Designing a nanobody against ribosomal protein S7

The site on ribosomal protein S7 from Candidatus Parvarchaeum acidiphilum ARMAN-4 posed a familiar chemical problem. Its helices and loops mixed charged and polar side chains with a few hydrophobic ones, and a binder covering such a surface must compensate for the water it strips from polar groups.

Target sequence: MNIVERLISHLMVPGHRGKKHLRTSKLMSGRFSTASNLVENAFDLISKDGLNPLQVLVKAIENSAPREEVMTLLIGGQRLAKQVDTAPIRRVDLALRWIAEGTYQLSATGKKADKALYEILTQAANNQDIAFPISKRVDTERQAASSR

Starting nanobody (VHH): QVQLVESGGGVVQTGDSLMLSCTVSGHSLSKLVAGWFRQTPRKQREFVAAIGRAVGAEIYGNSVKGRFTVSRDNAKNMVYLRMNSLKPEDTAVYFCAVNSKLGGILISEDEYDYWGQGTQVTVSS

Here is the predicted structure of the unmutated complex.
Amino acid sequence: MNIVERLISHLMVPGHRGKKHLRTSKLMSGRFSTASNLVENAFDLISKDGLNPLQVLVKAIENSAPREEVMTLLIGGQRLAKQVDTAPIRRVDLALRWIAEGTYQLSATGKKADKALYEILTQAANNQDIAFPISKRVDTERQAASSR
Amino acid sequence: QVQLVESGGGVVQTGDSLMLSCTVSGHSLSKLVAGWFRQTPRKQREFVAAIGRAVGAEIYGNSVKGRFTVSRDNAKNMVYLRMNSLKPEDTAVYFCAVNSKLGGILISEDEYDYWGQGTQVTVSS
């Protein structure tokens, strides 16, 4: 699955809670078409600004991906937080997840979802702390640093 | 030949405001991505702000966000940087830059193919 298809997949599923889902193949198909159109429209906005949509997406993922995070361990019956390096596959997944979450948070303010995704991608690609995925990455790495 | 000329630099006090201008000649600004960078001695050029071509996305460096505003006037072929709440750390030579060919990442200086000579901004404490 290419990186754009992975982004679409994250935009189709609002939660990452691991809960069981009902089988609704028609709803899943509608979510795919909606998410695909969302990405296409956001890419068109990026292109109209004179930017390369794939370069923006790749850079947004790079800037949103944490290198370190906290893992909780049970040692001697006690919860201990430990700094660990984030695996490469997980880095990309977290970045895409936070891009999707940031898009939906921003769209909840009344902004159209395609405009919200456009802003999140552009802001994250340019390392803007106002973008949810960037702020989330910074917080995640800060928590890891403090868990020495 | 595309040429960029910055103006409006000078010496100001901490907390003051200043507006820089960049006159673009030899190309229509409406077809350009425009940006501002700054440099102090011994440091690499730092991204300050940029504005997209048509939709007009505004991107700011994290150290200036909330204080600086980039804008353009396509009819006058001019790019602006309004700097509010200036700090001594903002002291630098400020450069205007444009990209005439391909869009890319707004914060990367390598994406900009035309540059001005720069204008000095000095913020006294």

All structures and binding effects described here were computed, not measured. Residues are numbered sequentially along each chain rather than by an antibody scheme, and CDR1 to CDR3 are the nanobody's binding loops. Each candidate was made from, and compared with, the parent sequence, meaning the best design up to that point.

Candidate 1. Ile105Tyr put an aromatic ring into CDR3 of the starting nanobody, which had no reliable placement on the target and so no assignable contacts. It ranked worse and was dropped. The mutant could not be placed either, leaving the decline unexplained.

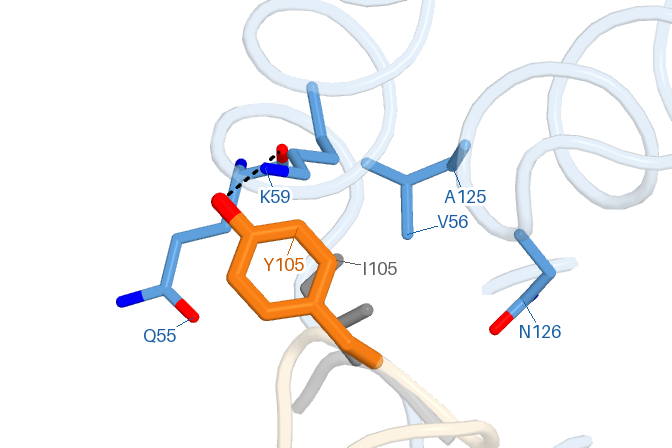
Ile105Tyr near target Gln55, Lys59 and Asn126, with the old side chain gray, the new one orange and target residues blue. Only one of the repeated predictions is pictured each time, with dashes for its possible hydrogen bonds; the text counts only contacts that most of the models share.

Candidate 2. Gly103Asn added a small amide to CDR3, where the glycine's contacts were likewise unknown. Computed binding went down, so the parent sequence stayed. Again there was no dependable model to suggest why.

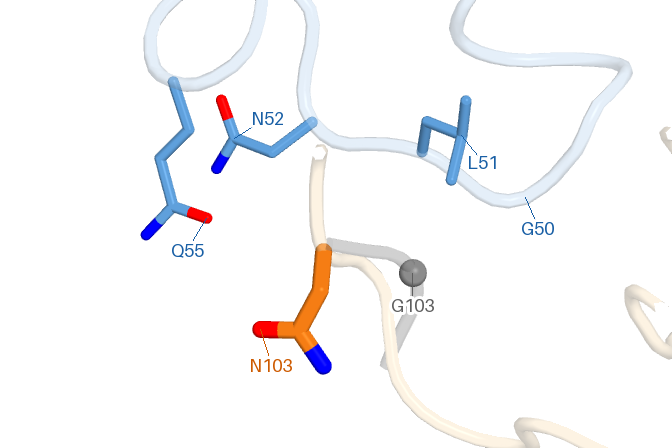
Gly103Asn beside target Gly50, Leu51, Asn52 and Gln55.

Candidate 3. Ala57Val enlarged a CDR2 residue that had no established partners. Computed binding went up sharply, and this became the parent sequence. The nanobody now had a well-defined placement, with the Val57 backbone hydrogen-bonded to target Asp49 and Tyr118. Alanine has the same backbone groups, so the benefit was probably indirect: a β-branched side chain favors an extended backbone and may have positioned those groups for bonding.

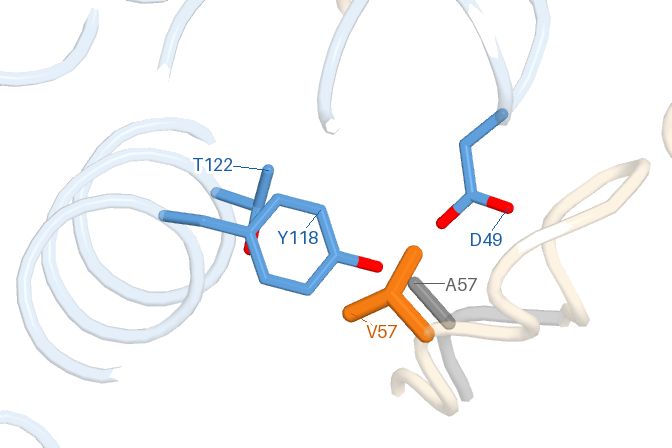
Ala57Val with target Asp49, Tyr118 and Thr122.

Candidate 4. Val55Lys replaced a CDR2 valine that nestled against target Leu45, Asp49 and Tyr118 and hydrogen-bonded to Asp49 through its backbone. The candidate ranked far worse and was discarded. Lysine only grazed Asp49, and the backbone bonds from binder Arg53 and Val57 to that aspartate also vanished. A long, charged side chain probably fitted this partly hydrophobic patch poorly and displaced the loop.

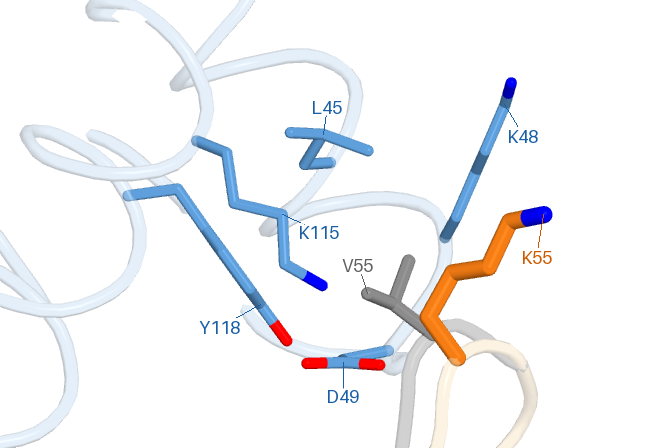
Val55Lys among target Leu45, Lys48, Asp49, Lys115 and Tyr118.

Candidate 5. Ile107Glu introduced an acid into CDR3, where isoleucine lay against target Asn126 and made a backbone hydrogen bond to it. Computed binding fell steeply, and isoleucine was kept. No trustworthy placement remained, suggesting that the nonpolar side chain had supported or sheltered the bond in a way glutamate could not.

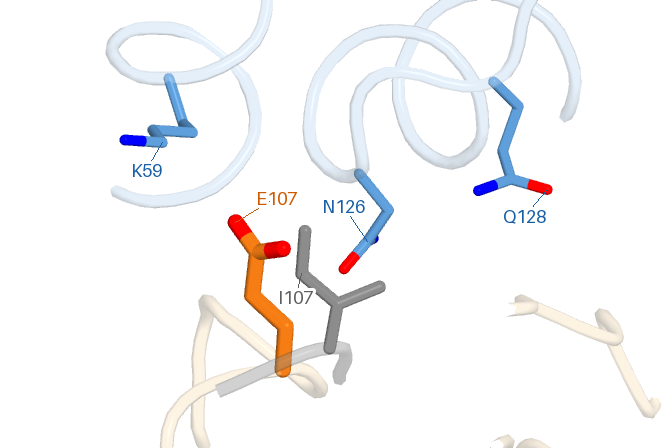
Ile107Glu near target Lys59, Asn126 and Gln128.

Candidate 6. Leu106Gln changed the neighboring CDR3 residue, which touched target Leu51 and bonded through its backbone to Asn126. It ranked far worse and was not carried forward. The complex became uncertain, plausibly because a polar amide could not replace the hydrophobic contact between leucines.

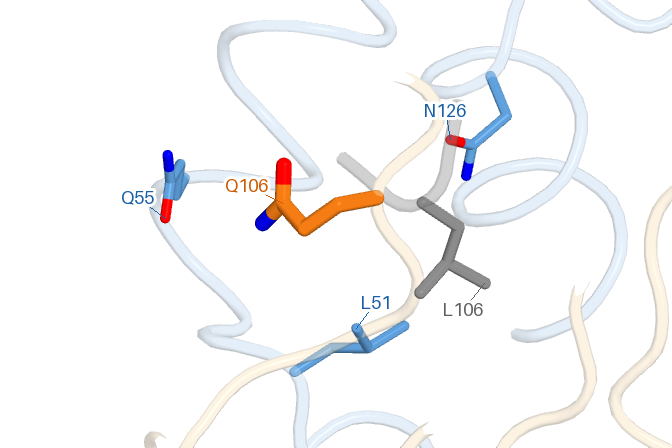
Leu106Gln overlaid on the parent's pose, with target Leu51, Gln55 and Asn126.

Candidate 7. Arg53Glu reversed a charge in CDR2. The arginine had hydrogen-bonded to the backbone of target Ser47 and Lys48, rested against Asp49 and Gly50, and used its own backbone to bond with Asp49. Computed binding went up, and the mutation joined the parent sequence. Glutamate gave up the bonds to Ser47 and Lys48 but kept the rest, so the contacts alone did not explain the gain. A negative charge may have been more comfortable near target Lys48.

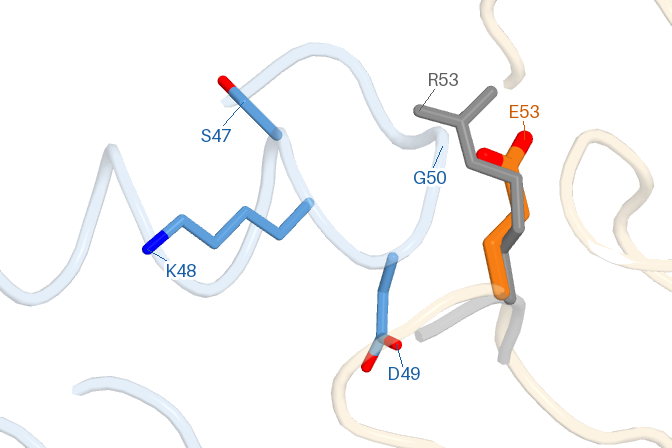
Arg53Glu alongside target Ser47, Lys48, Asp49 and Gly50.

Candidate 8. Gly52Lys added a long, positive side chain to a CDR2 glycine that only brushed target Asp49. The result ranked far worse, so glycine stayed. The mutant had no credible docked position. Despite its slight contact, glycine may have provided room or a backbone shape that the loop needed.

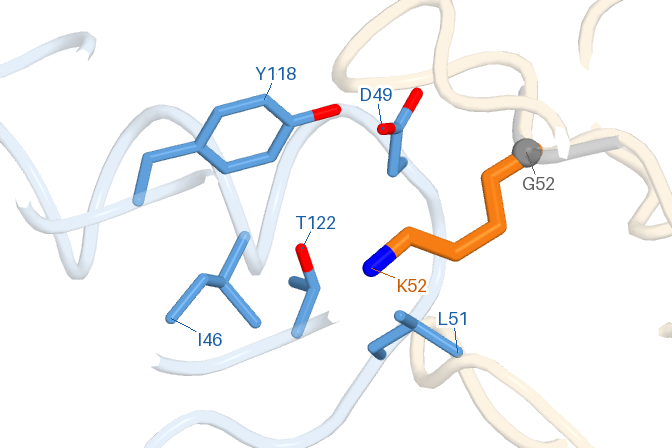
Gly52Lys superimposed on the parent's pose, with target Asp49, Leu51, Tyr118 and Thr122.

Candidate 9. Leu102Gln altered a CDR3 leucine lying across target Gly50, Leu51 and Asn52. Computed binding was essentially unchanged, and leucine was retained. Glutamine no longer leaned on Gly50, but still touched Leu51 and Asn52 and added a hydrogen bond to the Leu51 backbone. The polar gain may have offset the lost packing.

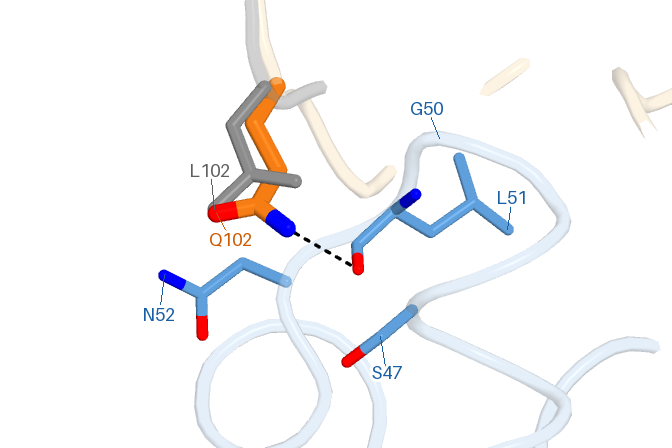
Leu102Gln with target Ser47, Gly50, Leu51 and Asn52.

Candidate 10. Val57Ile added one carbon to the CDR2 residue whose backbone bonded to target Asp49 and Tyr118. It ranked better and became the parent sequence. Isoleucine preserved those bonds and also reached target Tyr118, Glu119 and Thr122. It probably kept the advantage of β-branching while covering more of the helix face.

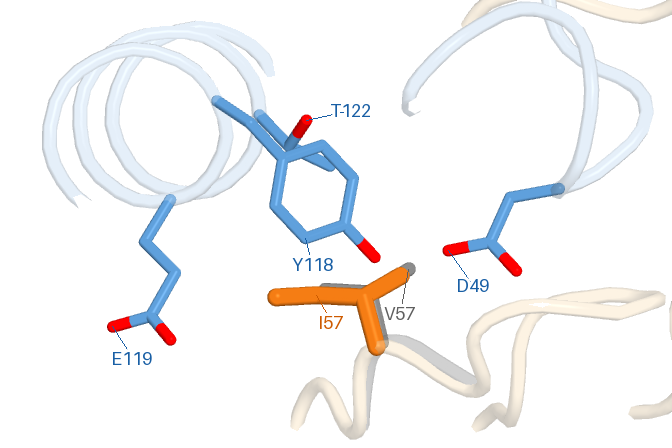
Val57Ile beside target Asp49, Tyr118, Glu119 and Thr122.

Candidate 11. Ile107Glu was applied to the parent sequence now carrying Glu53 and Ile57, in which Ile107 still touched target Asn126 and bonded to it through the backbone. Computed binding went far down, and the mutation was rejected. The placement was lost again, so the gains in CDR2 apparently could not compensate for this change in CDR3.

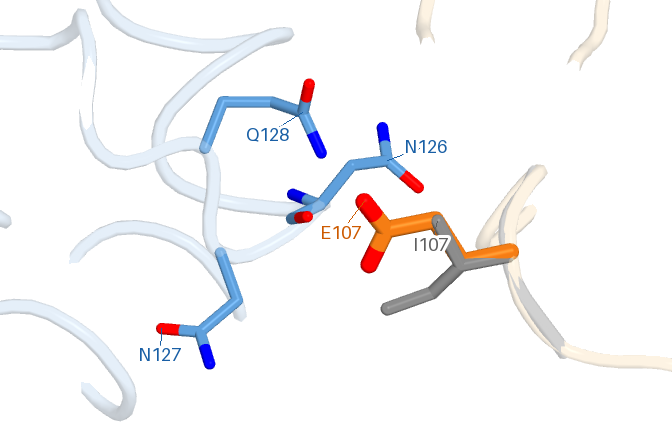
Ile107Glu overlaid on the parent's pose, with target Asn126, Asn127 and Gln128.

Candidate 12. Gly104Glu replaced a CDR3 glycine in glancing contact with target Leu51, Gln55 and Val56. This candidate ranked far worse and was set aside. No reliable complex emerged; glutamate may have crowded the interface, buried a charge or prevented a turn that glycine allowed.

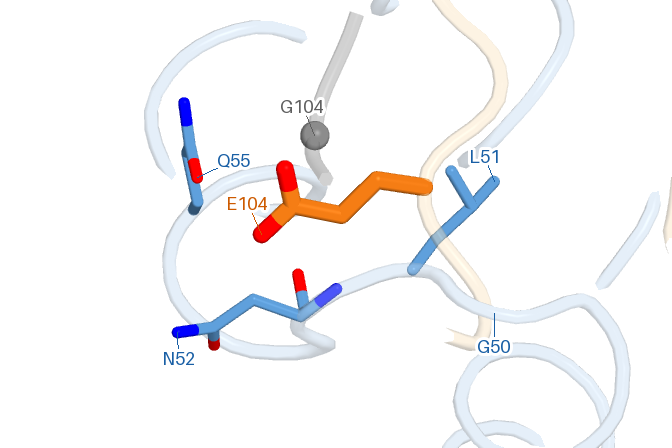
Gly104Glu superimposed on the parent's pose, with target Gly50, Leu51, Asn52 and Gln55.

Candidate 13. Leu102Tyr placed an aromatic ring where the binder's leucine met target Gly50, Leu51 and Asn52. A large drop in computed binding left the parent sequence in place. The nanobody could no longer be positioned with confidence. Since glutamine had been tolerated, the ring's bulk or rigidity was a likelier cause than its polarity.

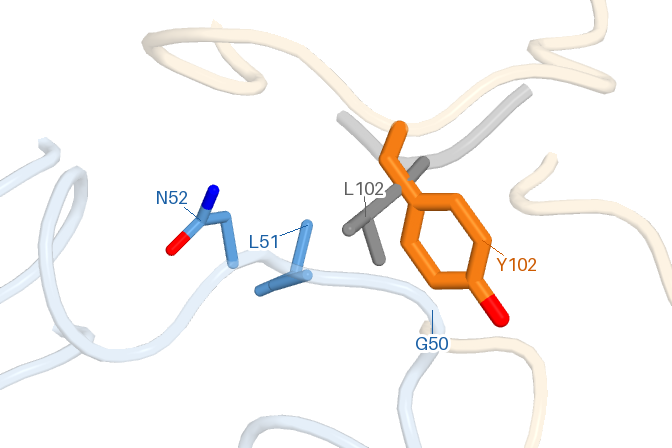
Leu102Tyr laid over the parent's pose, with target Gly50, Leu51 and Asn52.

Candidate 14. Ile105Val shortened the CDR3 side chain resting on target Lys59. It ranked about level and was not adopted. Valine still reached Lys59, while binder Glu53 gained a hydrogen bond to the backbone of target Gly50 and binder Leu102 lost its packing with target Leu51. The smaller aliphatic group seemed sufficient.

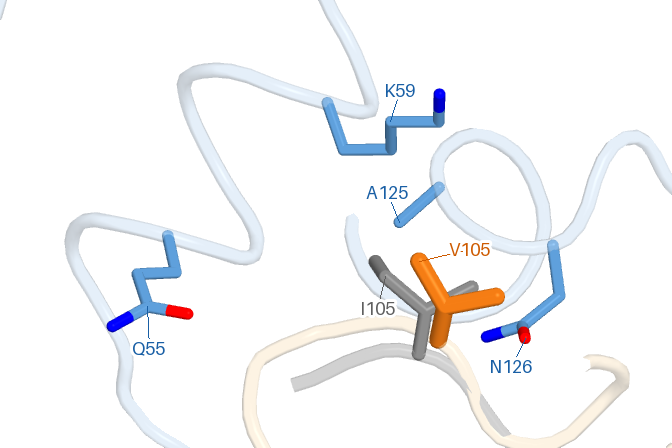
Ile105Val near target Gln55, Lys59, Ala125 and Asn126.

Candidate 15. Gly103Asp put an acid at a CDR3 glycine that made backbone-to-backbone hydrogen bonds with target Gly50 and Asn52. Computed binding held roughly steady, and glycine remained. Aspartate lost those bonds and lay against target Gln55. Binder Leu102 stopped packing against target Leu51 but formed a backbone-to-backbone bond with Asn52, and the backbone of binder Gly104 bonded to target Asn126. The loop appeared to trade contacts evenly, although this did not explain asparagine's poorer showing in the starting nanobody.

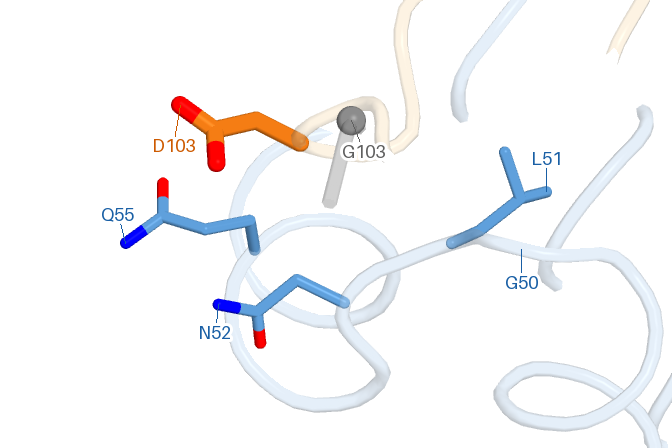
Gly103Asp beside target Gly50, Leu51, Asn52 and Gln55.

The best design was candidate 10, carrying Arg53Glu+Ala57Ile relative to the start. It ranked far better than the starting nanobody, and its interface was predicted with confidence.

Final sequence: QVQLVESGGGVVQTGDSLMLSCTVSGHSLSKLVAGWFRQTPRKQREFVAAIGEAVGIEIYGNSVKGRFTVSRDNAKNMVYLRMNSLKPEDTAVYFCAVNSKLGGILISEDEYDYWGQGTQVTVSS

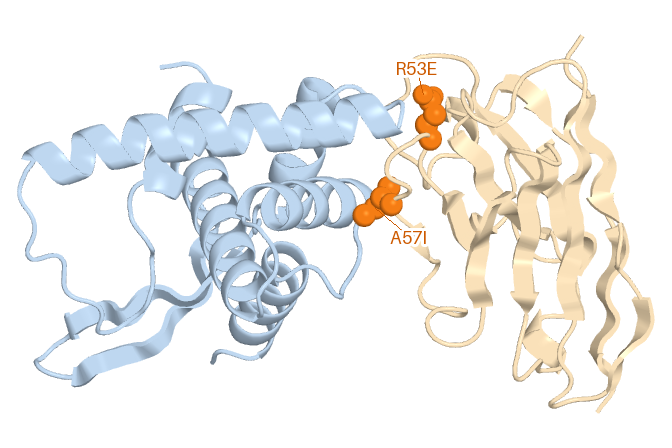
The whole final complex, with the target pale blue, the binder pale orange and the Arg53Glu+Ala57Ile side chains as orange spheres.

The predictions favored a binder that met the target's polar groups with its backbone and packed aliphatic side chains around them. In CDR2, residues 53 to 57 hydrogen-bonded through their backbone to target Asp49. Isoleucine was preferred at 57 against the Tyr118 helix, valine over lysine at 55, and glutamate over arginine at 53. Binder Val33, Ile59 and Tyr60 also contacted the target but were never varied.

In CDR3, the predictions favored hydrophobic Leu106 and Ile107 at target Leu51 and Asn126. There was latitude for leucine or glutamine at 102, glycine or aspartate at 103, and isoleucine or valine at 105, while Asn103 and Tyr105 ranked worse in the starting nanobody, the only background in which they were tried. The changes most clearly to avoid were long, charged side chains at binder Gly52 and Gly104, an aromatic ring at 102, and charged or polar replacements for Val55, Leu106 and Ile107.